The starting design is a 118-residue nanobody that has no reliably defined position on its target, a PilZ domain-containing protein from Litorivivens. All structures and effects on binding described here are computed, and none has been tested experimentally.

Target sequence: MVDSPDGAQRRRHFRLPYPTSDQPVLEAGDVQHRVIEIAEGGIRVILKPSTQLQLDEEISGVIQFRGEHAENVSGHVLRIDIQHVVVQLDKGISQQRVMQEQAYLRKKYPNFLRNPRT

Starting nanobody: QVQLQESGGGLVQAGGSLRLSCAASAATISDYNMGWYRQAPGKERAAAAAAYLDGSTYAADSVKGRFTISRDNAKNTVYLQMNSLKPEDTAVYYCAAASPDSPDVDYWGQGTQVTVSS

Co-folded model of the target and the binder:
């Protein structure tokens, strides 16, 4: 009987931030959100001043990555900060896509990526 | 750098009102999106209300209709009018300032305690 991974490992999901100059876009209906951070289980998006997103609101759409790579995502608003919204994903970004984005950003912005906690 | 100083917290009975003030120094609030976060014991800090540079505002569903954020640029001060207070509004309230292009809050106040007794 194999037990599931413990919650501590889930709290340490790798998160990949983007520099302002190279942020992908989440297309959700008629609204486009700049994506400032991705992980398999979540994203952070810039909160547009005119958008009235609320906790637990469902959000779904397509994230457009470089090179015409796109991924369908869906989830709900987990947290709202003044400048951004954290979305917990039910249908998320593949691990392979996150790693490919990391390799791209590491090469293009060698001084940008640091310990994600800092 | 920018310093934010909250005042107006205290003990109030359920159904009562309080007005929090956040005075800023070393920079003008007219350059920042301003907001109020709150943190209840054992919970994560969460945005309660925000006033954006374009004049729009945000209020979390849990406080919408009860809390009103406003600015007074001449006094370099942001206010949070809290009406119809409930025990679940008990928290430390933090003023926050964020540059419009920043993904995070740039400056935090020290916090002011609001306690709503039943």
């Amino acid at each position: 009987m194999v037990d599931s991974p413990d919650g501590a490992q889930r709290r340490r999901h790798f998160r990949l931030p983007y520099p302002t100059s190279d942020q992908p876009v989440l297309e959700a209906g008629d609204v486009q959100h700049r994506v400032i951070e991705i992980a398999e289980g979540g994203i952070r998006v810039i909160l547009k001043p005119s958008t009235q997103l609320q906790l637990d609101e469902e959000i779904s759409g397509v994230i457009q990555f470089r090179g015409e790579h796109a991924e369908n995502v869906s989830g709900h608003v987990l947290r709202i900060d003044i400048q951004h919204v954290v979305v917990q994903l039910d249908k998320g970004i593949s691990q392979q896509r996150v790693m490919q984005e990391q390799a791209y950003l590491r090469k293009k912005y060698p001084n940008f990526l640091r310990n994600p906690r800092t | 750098q920018v310093q934010l100083q909250e005042s107006g917290g205290g003990l109030v009975q359920a159904g009562g009102s309080l007005r929090l003030s956040c005075a800023a120094s070393a920079a003008t609030i007219s350059d920042y999106n301003m907001g109020w976060y709150r943190q209840a014991p054992g919970k994560e800090r969460a945005a309660a209300a925000a006033a954006y540079l374009d004049g729009s505002t945000y209020a979390a569903d849990s406080v919408k209709g009860r809390f009103t954020i406003s600015r007074d640029n001449a006094k370099n001060t942001v206010y949070l009018q809290m009406n119809s207070l409930k025990p679940e509004d008990t928290a430390v309230y933090y003023c926050a300032a964020a540059s419009p292009d920043s993904p995070d809050v740039d400056y935090w106040g020290q916090g002011t305690q609001v306690t709503v007794s039943s």

Residues are numbered sequentially along each chain, without an antibody numbering scheme. Every swap is made in the incumbent, the best binder so far.

## Trial 1: Y58W and D106P

With Y58W in CDR2 and D106P in CDR3, the modelled interface improves. The binder now adopts a defined pose, in which Trp58 lies against target Gln52 and Ile80 and hydrogen-bonds to the Leu53 backbone. Pro106 makes no persistent contact, but this trial cannot separate the two contributions. Both swaps are carried forward.

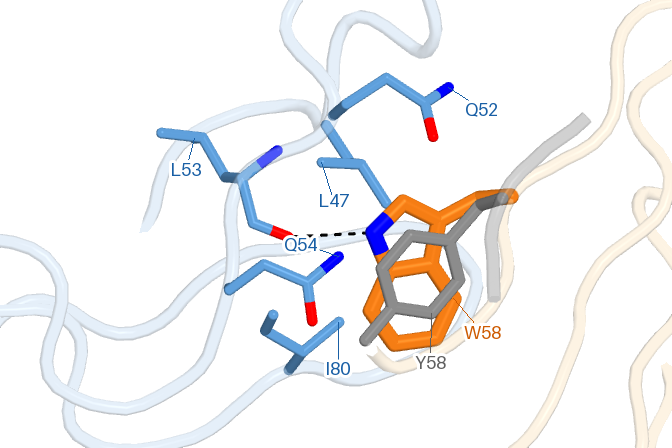
Y58W, with the old side chain gray, the new one orange, and target Gln52, Leu53 and Ile80 among the residues in blue. In every panel, a dashed line is a polar contact in that particular model; some don't hold up in repeat predictions, and the text doesn't count them.

## Trial 2: G35M

The CDR1 variant G35M is predicted to bind far worse. Gly35 only grazes target Ile82, and with methionine the defined pose is lost, possibly for lack of room. The incumbent stands.

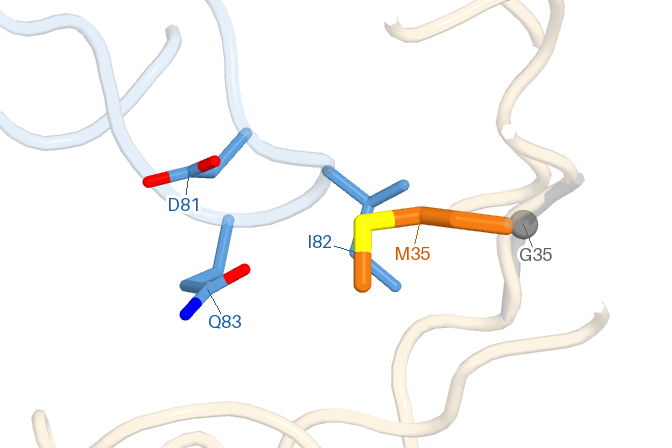
G35M overlaid on the earlier pose, beside target Asp81, Ile82 and Gln83.

## Trial 3: G35L

With G35L, the modelled interface deteriorates sharply. Leucine also leaves the binder without a reliable placement, suggesting that the space near target Ile82 cannot take a bulky hydrophobic group, branched or not. Gly35 stays.

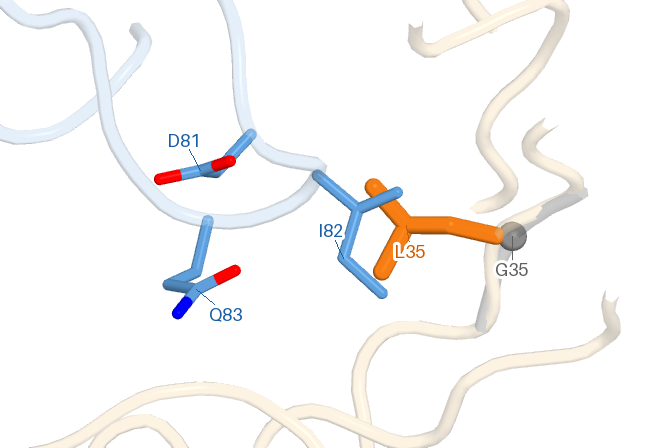
G35L overlaid on the earlier pose, beside target Asp81, Ile82 and Gln83.

## Trial 4: N33Q

N33Q in CDR1 leaves predicted binding about the same. Asn33 brushes target Ile82 and Gln83, whereas the longer glutamine rests against Gln83. Binder Tyr52 meanwhile loses its packing and hydrogen bond with Ile82, which may cancel the gain. Asn33 is retained.

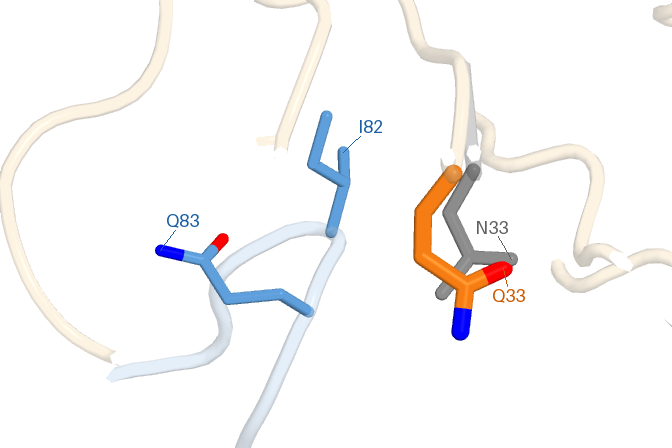
N33Q with target Ile82 and Gln83.

## Trial 5: W58Q

The modelled interface deteriorates greatly with W58Q. Trp58 contacts target Gln52, Leu53 and Ile80, while the variant has no dependable pose. Glutamine can donate a hydrogen bond but probably cannot replace the broad packing surface of the indole ring. Trp58 stays.

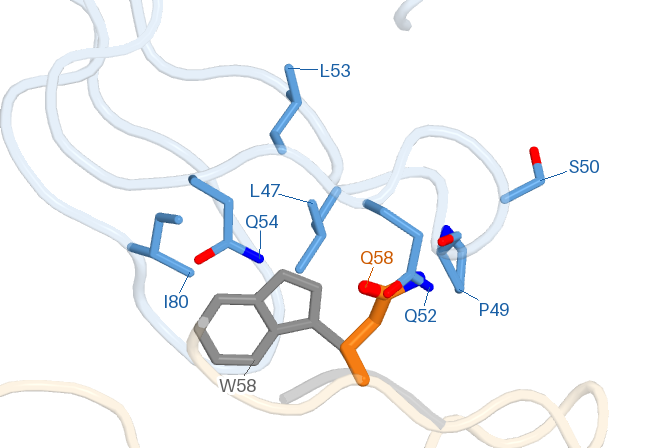
W58Q overlaid on the earlier pose, near target Gln52, Leu53 and Ile80.

## Trial 6: P103Q

P103Q in CDR3 makes little difference to predicted binding. Pro103 skims target Ile36 and His84; glutamine, in a shifted pose, touches Pro17, Ile36, Glu37 and Gln83 just as lightly. Binder Asn33 replaces Tyr52 in bonding to the Ile82 backbone, and binder Lys64 loses its hydrogen bond to Gln52. The swap is not kept.

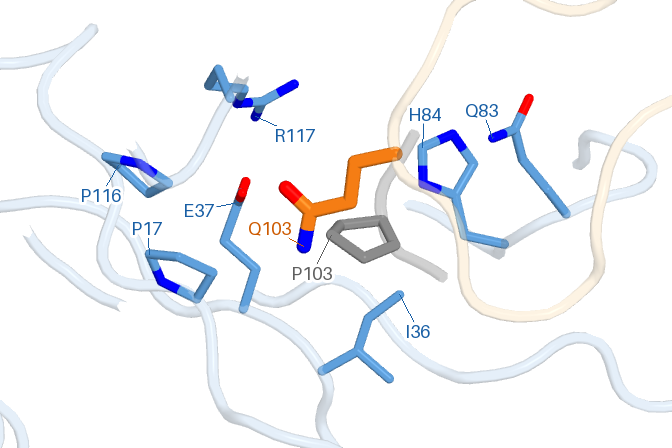
P103Q with target Pro17, Ile36, Glu37, Gln83 and His84.

## Trial 7: A50M

After A50M in CDR2, the nanobody is predicted to bind worse. Ala50 scarcely reaches target Ile82, while methionine presses against both Asp81 and Ile82. Binder Asn33 also gains packing on Ile82, but Tyr37 and Tyr52 lose theirs, and Tyr52 loses its hydrogen bond. The longer side chain appears to displace useful neighbours, and Ala50 remains.

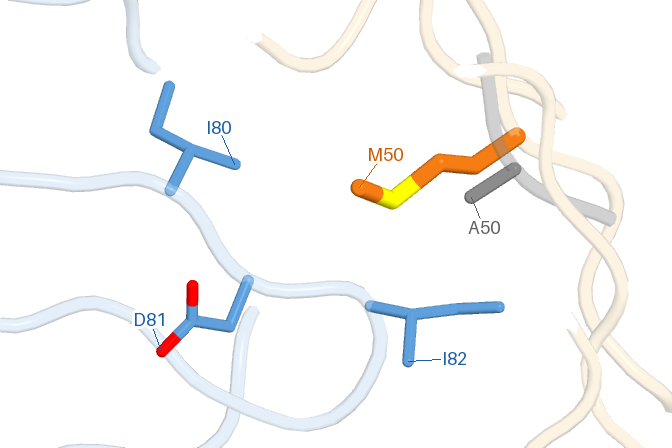
A50M with target Ile80, Asp81 and Ile82.

## Trial 8: Y52E

Y52E in CDR2 makes the modelled interface deteriorate severely. Tyr52 lies against target Leu47, Pro49 and Ile82 and hydrogen-bonds to the Ile82 backbone. With glutamate no clear pose emerges, plausibly because burying a charge on this nonpolar patch is costly. The swap is dropped.

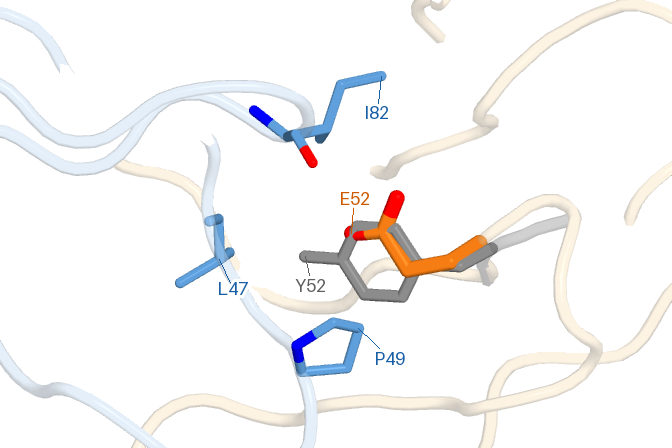
Y52E overlaid on the earlier pose, beside target Leu47, Pro49 and Ile82.

## Trial 9: Y52T

The Y52T variant is predicted to bind far better. Of the tyrosine's contacts, threonine keeps only target Pro49, but others form around it. Binder Asn33 hydrogen-bonds to the Ile82 backbone, Trp58 reaches Pro49, and the Pro100 backbone bonds to target His84. A compact, uncharged residue may let the surrounding loops seat more closely. This becomes the incumbent.

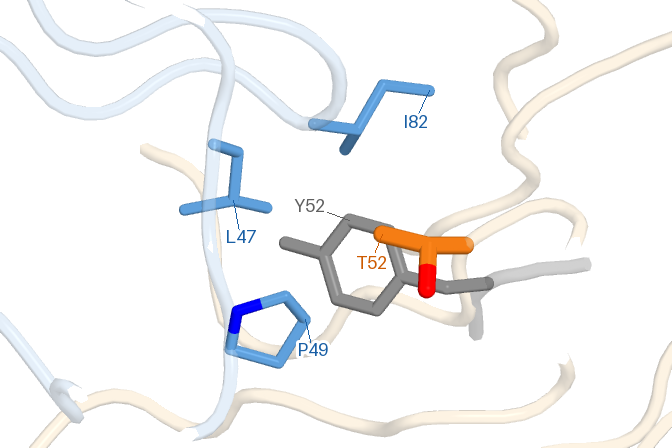
Y52T with target Leu47, Pro49 and Ile82.

## Trial 10: P103T

The modelled interface improves with P103T. Proline makes only glancing contact with target Ile36, Glu37, His84 and Arg117, whereas threonine settles against Ile36 and Glu37. This packing apparently outweighs a lost hydrogen bond between the binder's Asp104 backbone and target Gln83. The swap is carried forward.

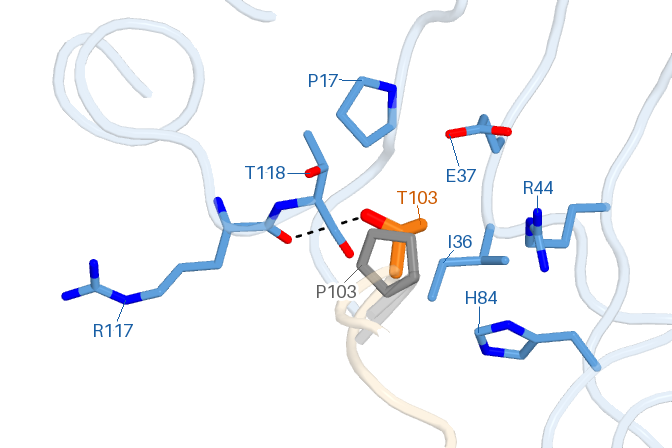
P103T with target Ile36, Glu37, His84 and Arg117.

## Trial 11: T103V

Predicted binding is essentially unchanged by T103V. Valine preserves the packing against target Ile36 and Glu37 and adds Pro17. Since glutamine earlier offered no advantage over proline, the short, branched shape shared by threonine and valine seems to matter more than polarity. Thr103 stays.

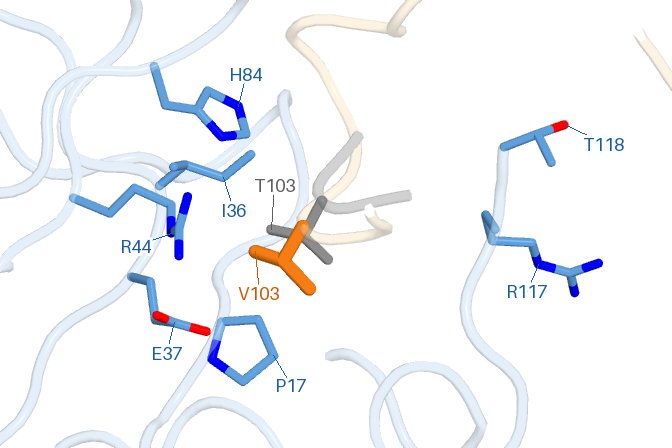
T103V with target Pro17, Ile36 and Glu37.

## Trial 12: T52V

With T52V, the modelled interface holds level. Valine adds target Leu47 to the Pro49 contact, while the binder's Ser102 backbone loses its hydrogen bond to His84. The threonine hydroxyl thus looks dispensable, but the incumbent is unchanged.

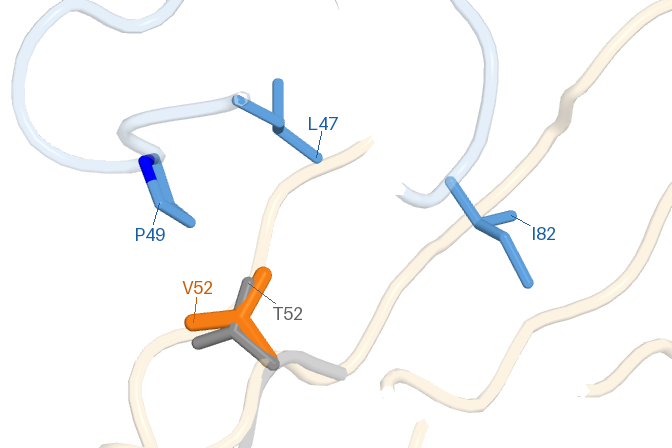
T52V with target Leu47, Pro49 and Ile82.

## Trial 13: S99P

S99P in CDR3 gives a design predicted to bind much worse. Ser99 lightly touches target Gln83 and His84; proline has no lasting contact. Binder Ser102 and Val105 gain contacts with Gln83 and Ile82, respectively, but the hydrogen bonds from Asn33 to Ile82 and from Pro100 to His84 disappear, as does Thr103's packing on Ile36. Proline's restricted backbone probably reshapes the loop. Ser99 is kept.

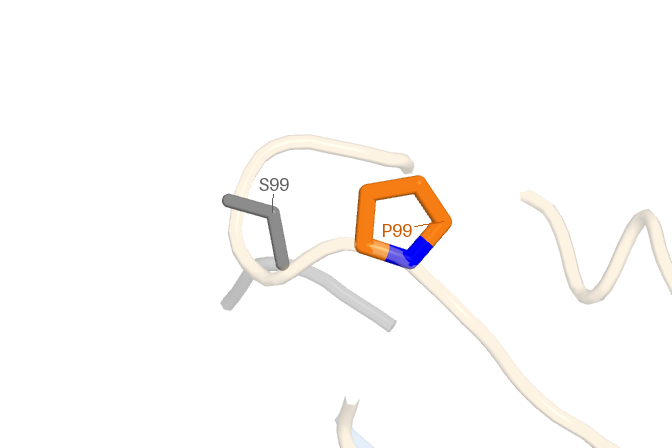
S99P, with no target residue near enough to be drawn.

## Trial 14: W58Y

On reverting with W58Y, the modelled interface deteriorates sharply. Tyrosine keeps the contacts with target Leu53 and Ile80 but lacks tryptophan's packing on Leu47 and Pro49. The pose shifts and, despite new packing elsewhere, binder Thr52 and Ser56 leave Pro49 and Tyr37 loses its hydrogen bond to Asp81. This isolates a benefit of Trp58, which is retained and whose larger ring likely spans the patch better.

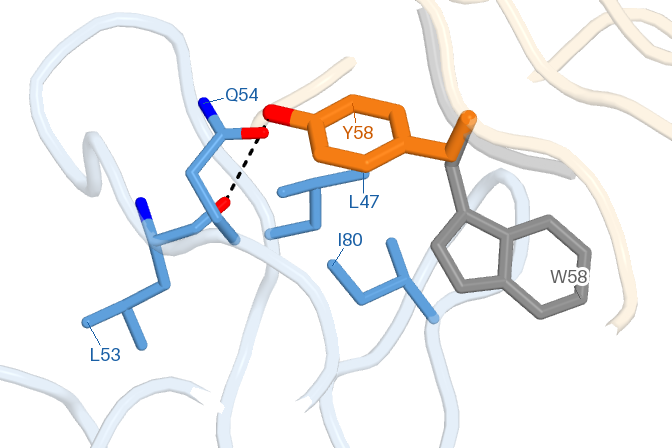
W58Y with the old binder overlaid on the new pose, near target Leu47, Leu53, Gln54 and Ile80.

## Trial 15: D101E

The CDR3 variant D101E is predicted to bind about as well as the incumbent. Asp101 rests on target Thr20; glutamate keeps that contact and adds hydrogen bonds to Thr20 and Gln23 and a salt bridge with Arg34. The contacts do not explain the absence of a gain. Asp101 remains.

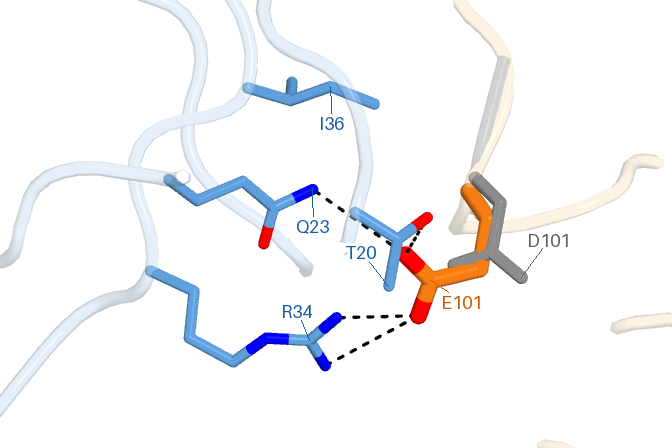
D101E with target Thr20, Gln23 and Arg34.

## Trial 16: M34W and G35F

When M34W and G35F are combined in CDR1, the design is predicted to bind far worse. Both original residues graze target Ile82, and the variant cannot be placed reliably. Crowding at position 35 would fit the earlier swaps there, although Trp34 may also contribute. Neither is kept.

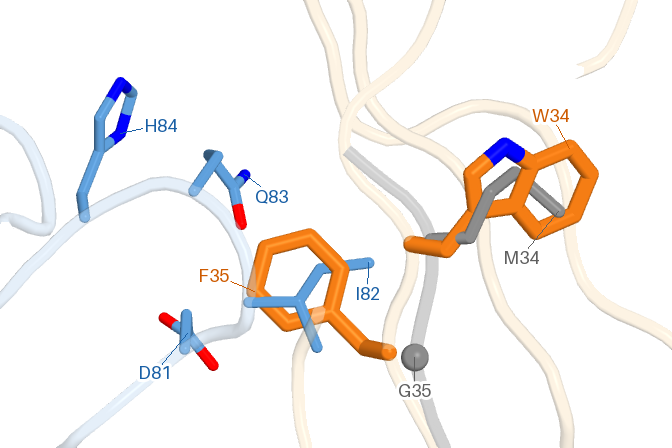
G35F and M34W overlaid on the earlier pose, beside target Asp81 to His84.

## Trial 17: P106N

The modelled interface deteriorates with P106N. Pro106 now brushes target Gln83, while asparagine makes no consistent contact. The binder's Ser102 backbone switches its hydrogen bond from His84 to Gln83, and Thr103 comes away from Ile36 and Glu37. Pro106, which stays, may act indirectly by holding CDR3 in shape.

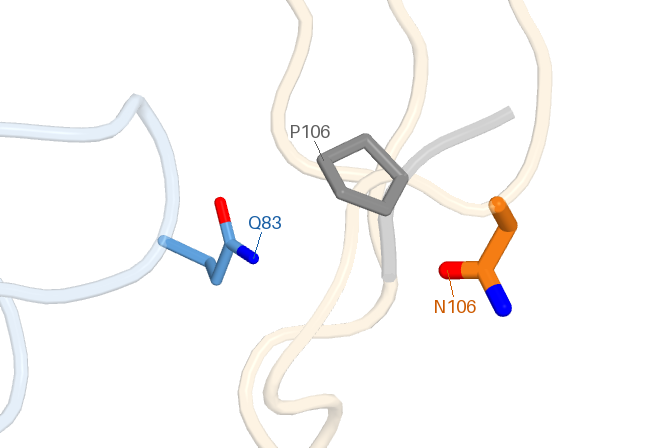
P106N with target Gln83.

## The final design

The best design carries Y52T, Y58W, P103T and D106P. It has a confidently modelled interface and is predicted to bind far better than the start.

Final nanobody: QVQLQESGGGLVQAGGSLRLSCAASAATISDYNMGWYRQAPGKERAAAAAATLDGSTWAADSVKGRFTISRDNAKNTVYLQMNSLKPEDTAVYYCAAASPDSTDVPYWGQGTQVTVSS

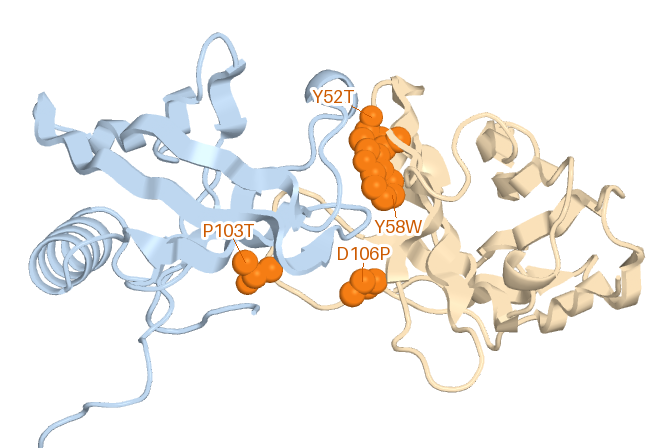
The final complex, with the target pale blue, the binder pale orange and side chains that differ from the start as orange spheres.

At the nonpolar patch formed by target Leu47, Pro49 and Ile80, the predictions favor tryptophan at binder position 58, which also bonds to the Leu53 backbone, and a compact threonine or valine at 52. Binder Ser56 adds packing on Pro49, while the Ala59 and Asp61 backbones bond to target Gln54 and Lys64 bonds to Gln52.

Around target Asp81 to Gln83, binder Asn33 and Tyr37 supply hydrogen bonds, and Tyr37, Ala50 and Ala98 supply packing. Here the predictions favor keeping glycine at 35 and alanine at 50. In CDR3 they favor threonine or valine at 103 against target Ile36 and Glu37, with Ser99 and Pro106 apparently supporting a loop whose backbone bonds to target His84.

The predictions argue against bulk at 35 or 50, glutamate or tyrosine at 52, glutamine or tyrosine at 58, proline at 99 and asparagine at 106. Longer polar side chains at 33, 101 and 103 bring no predicted gain, even where they add contacts.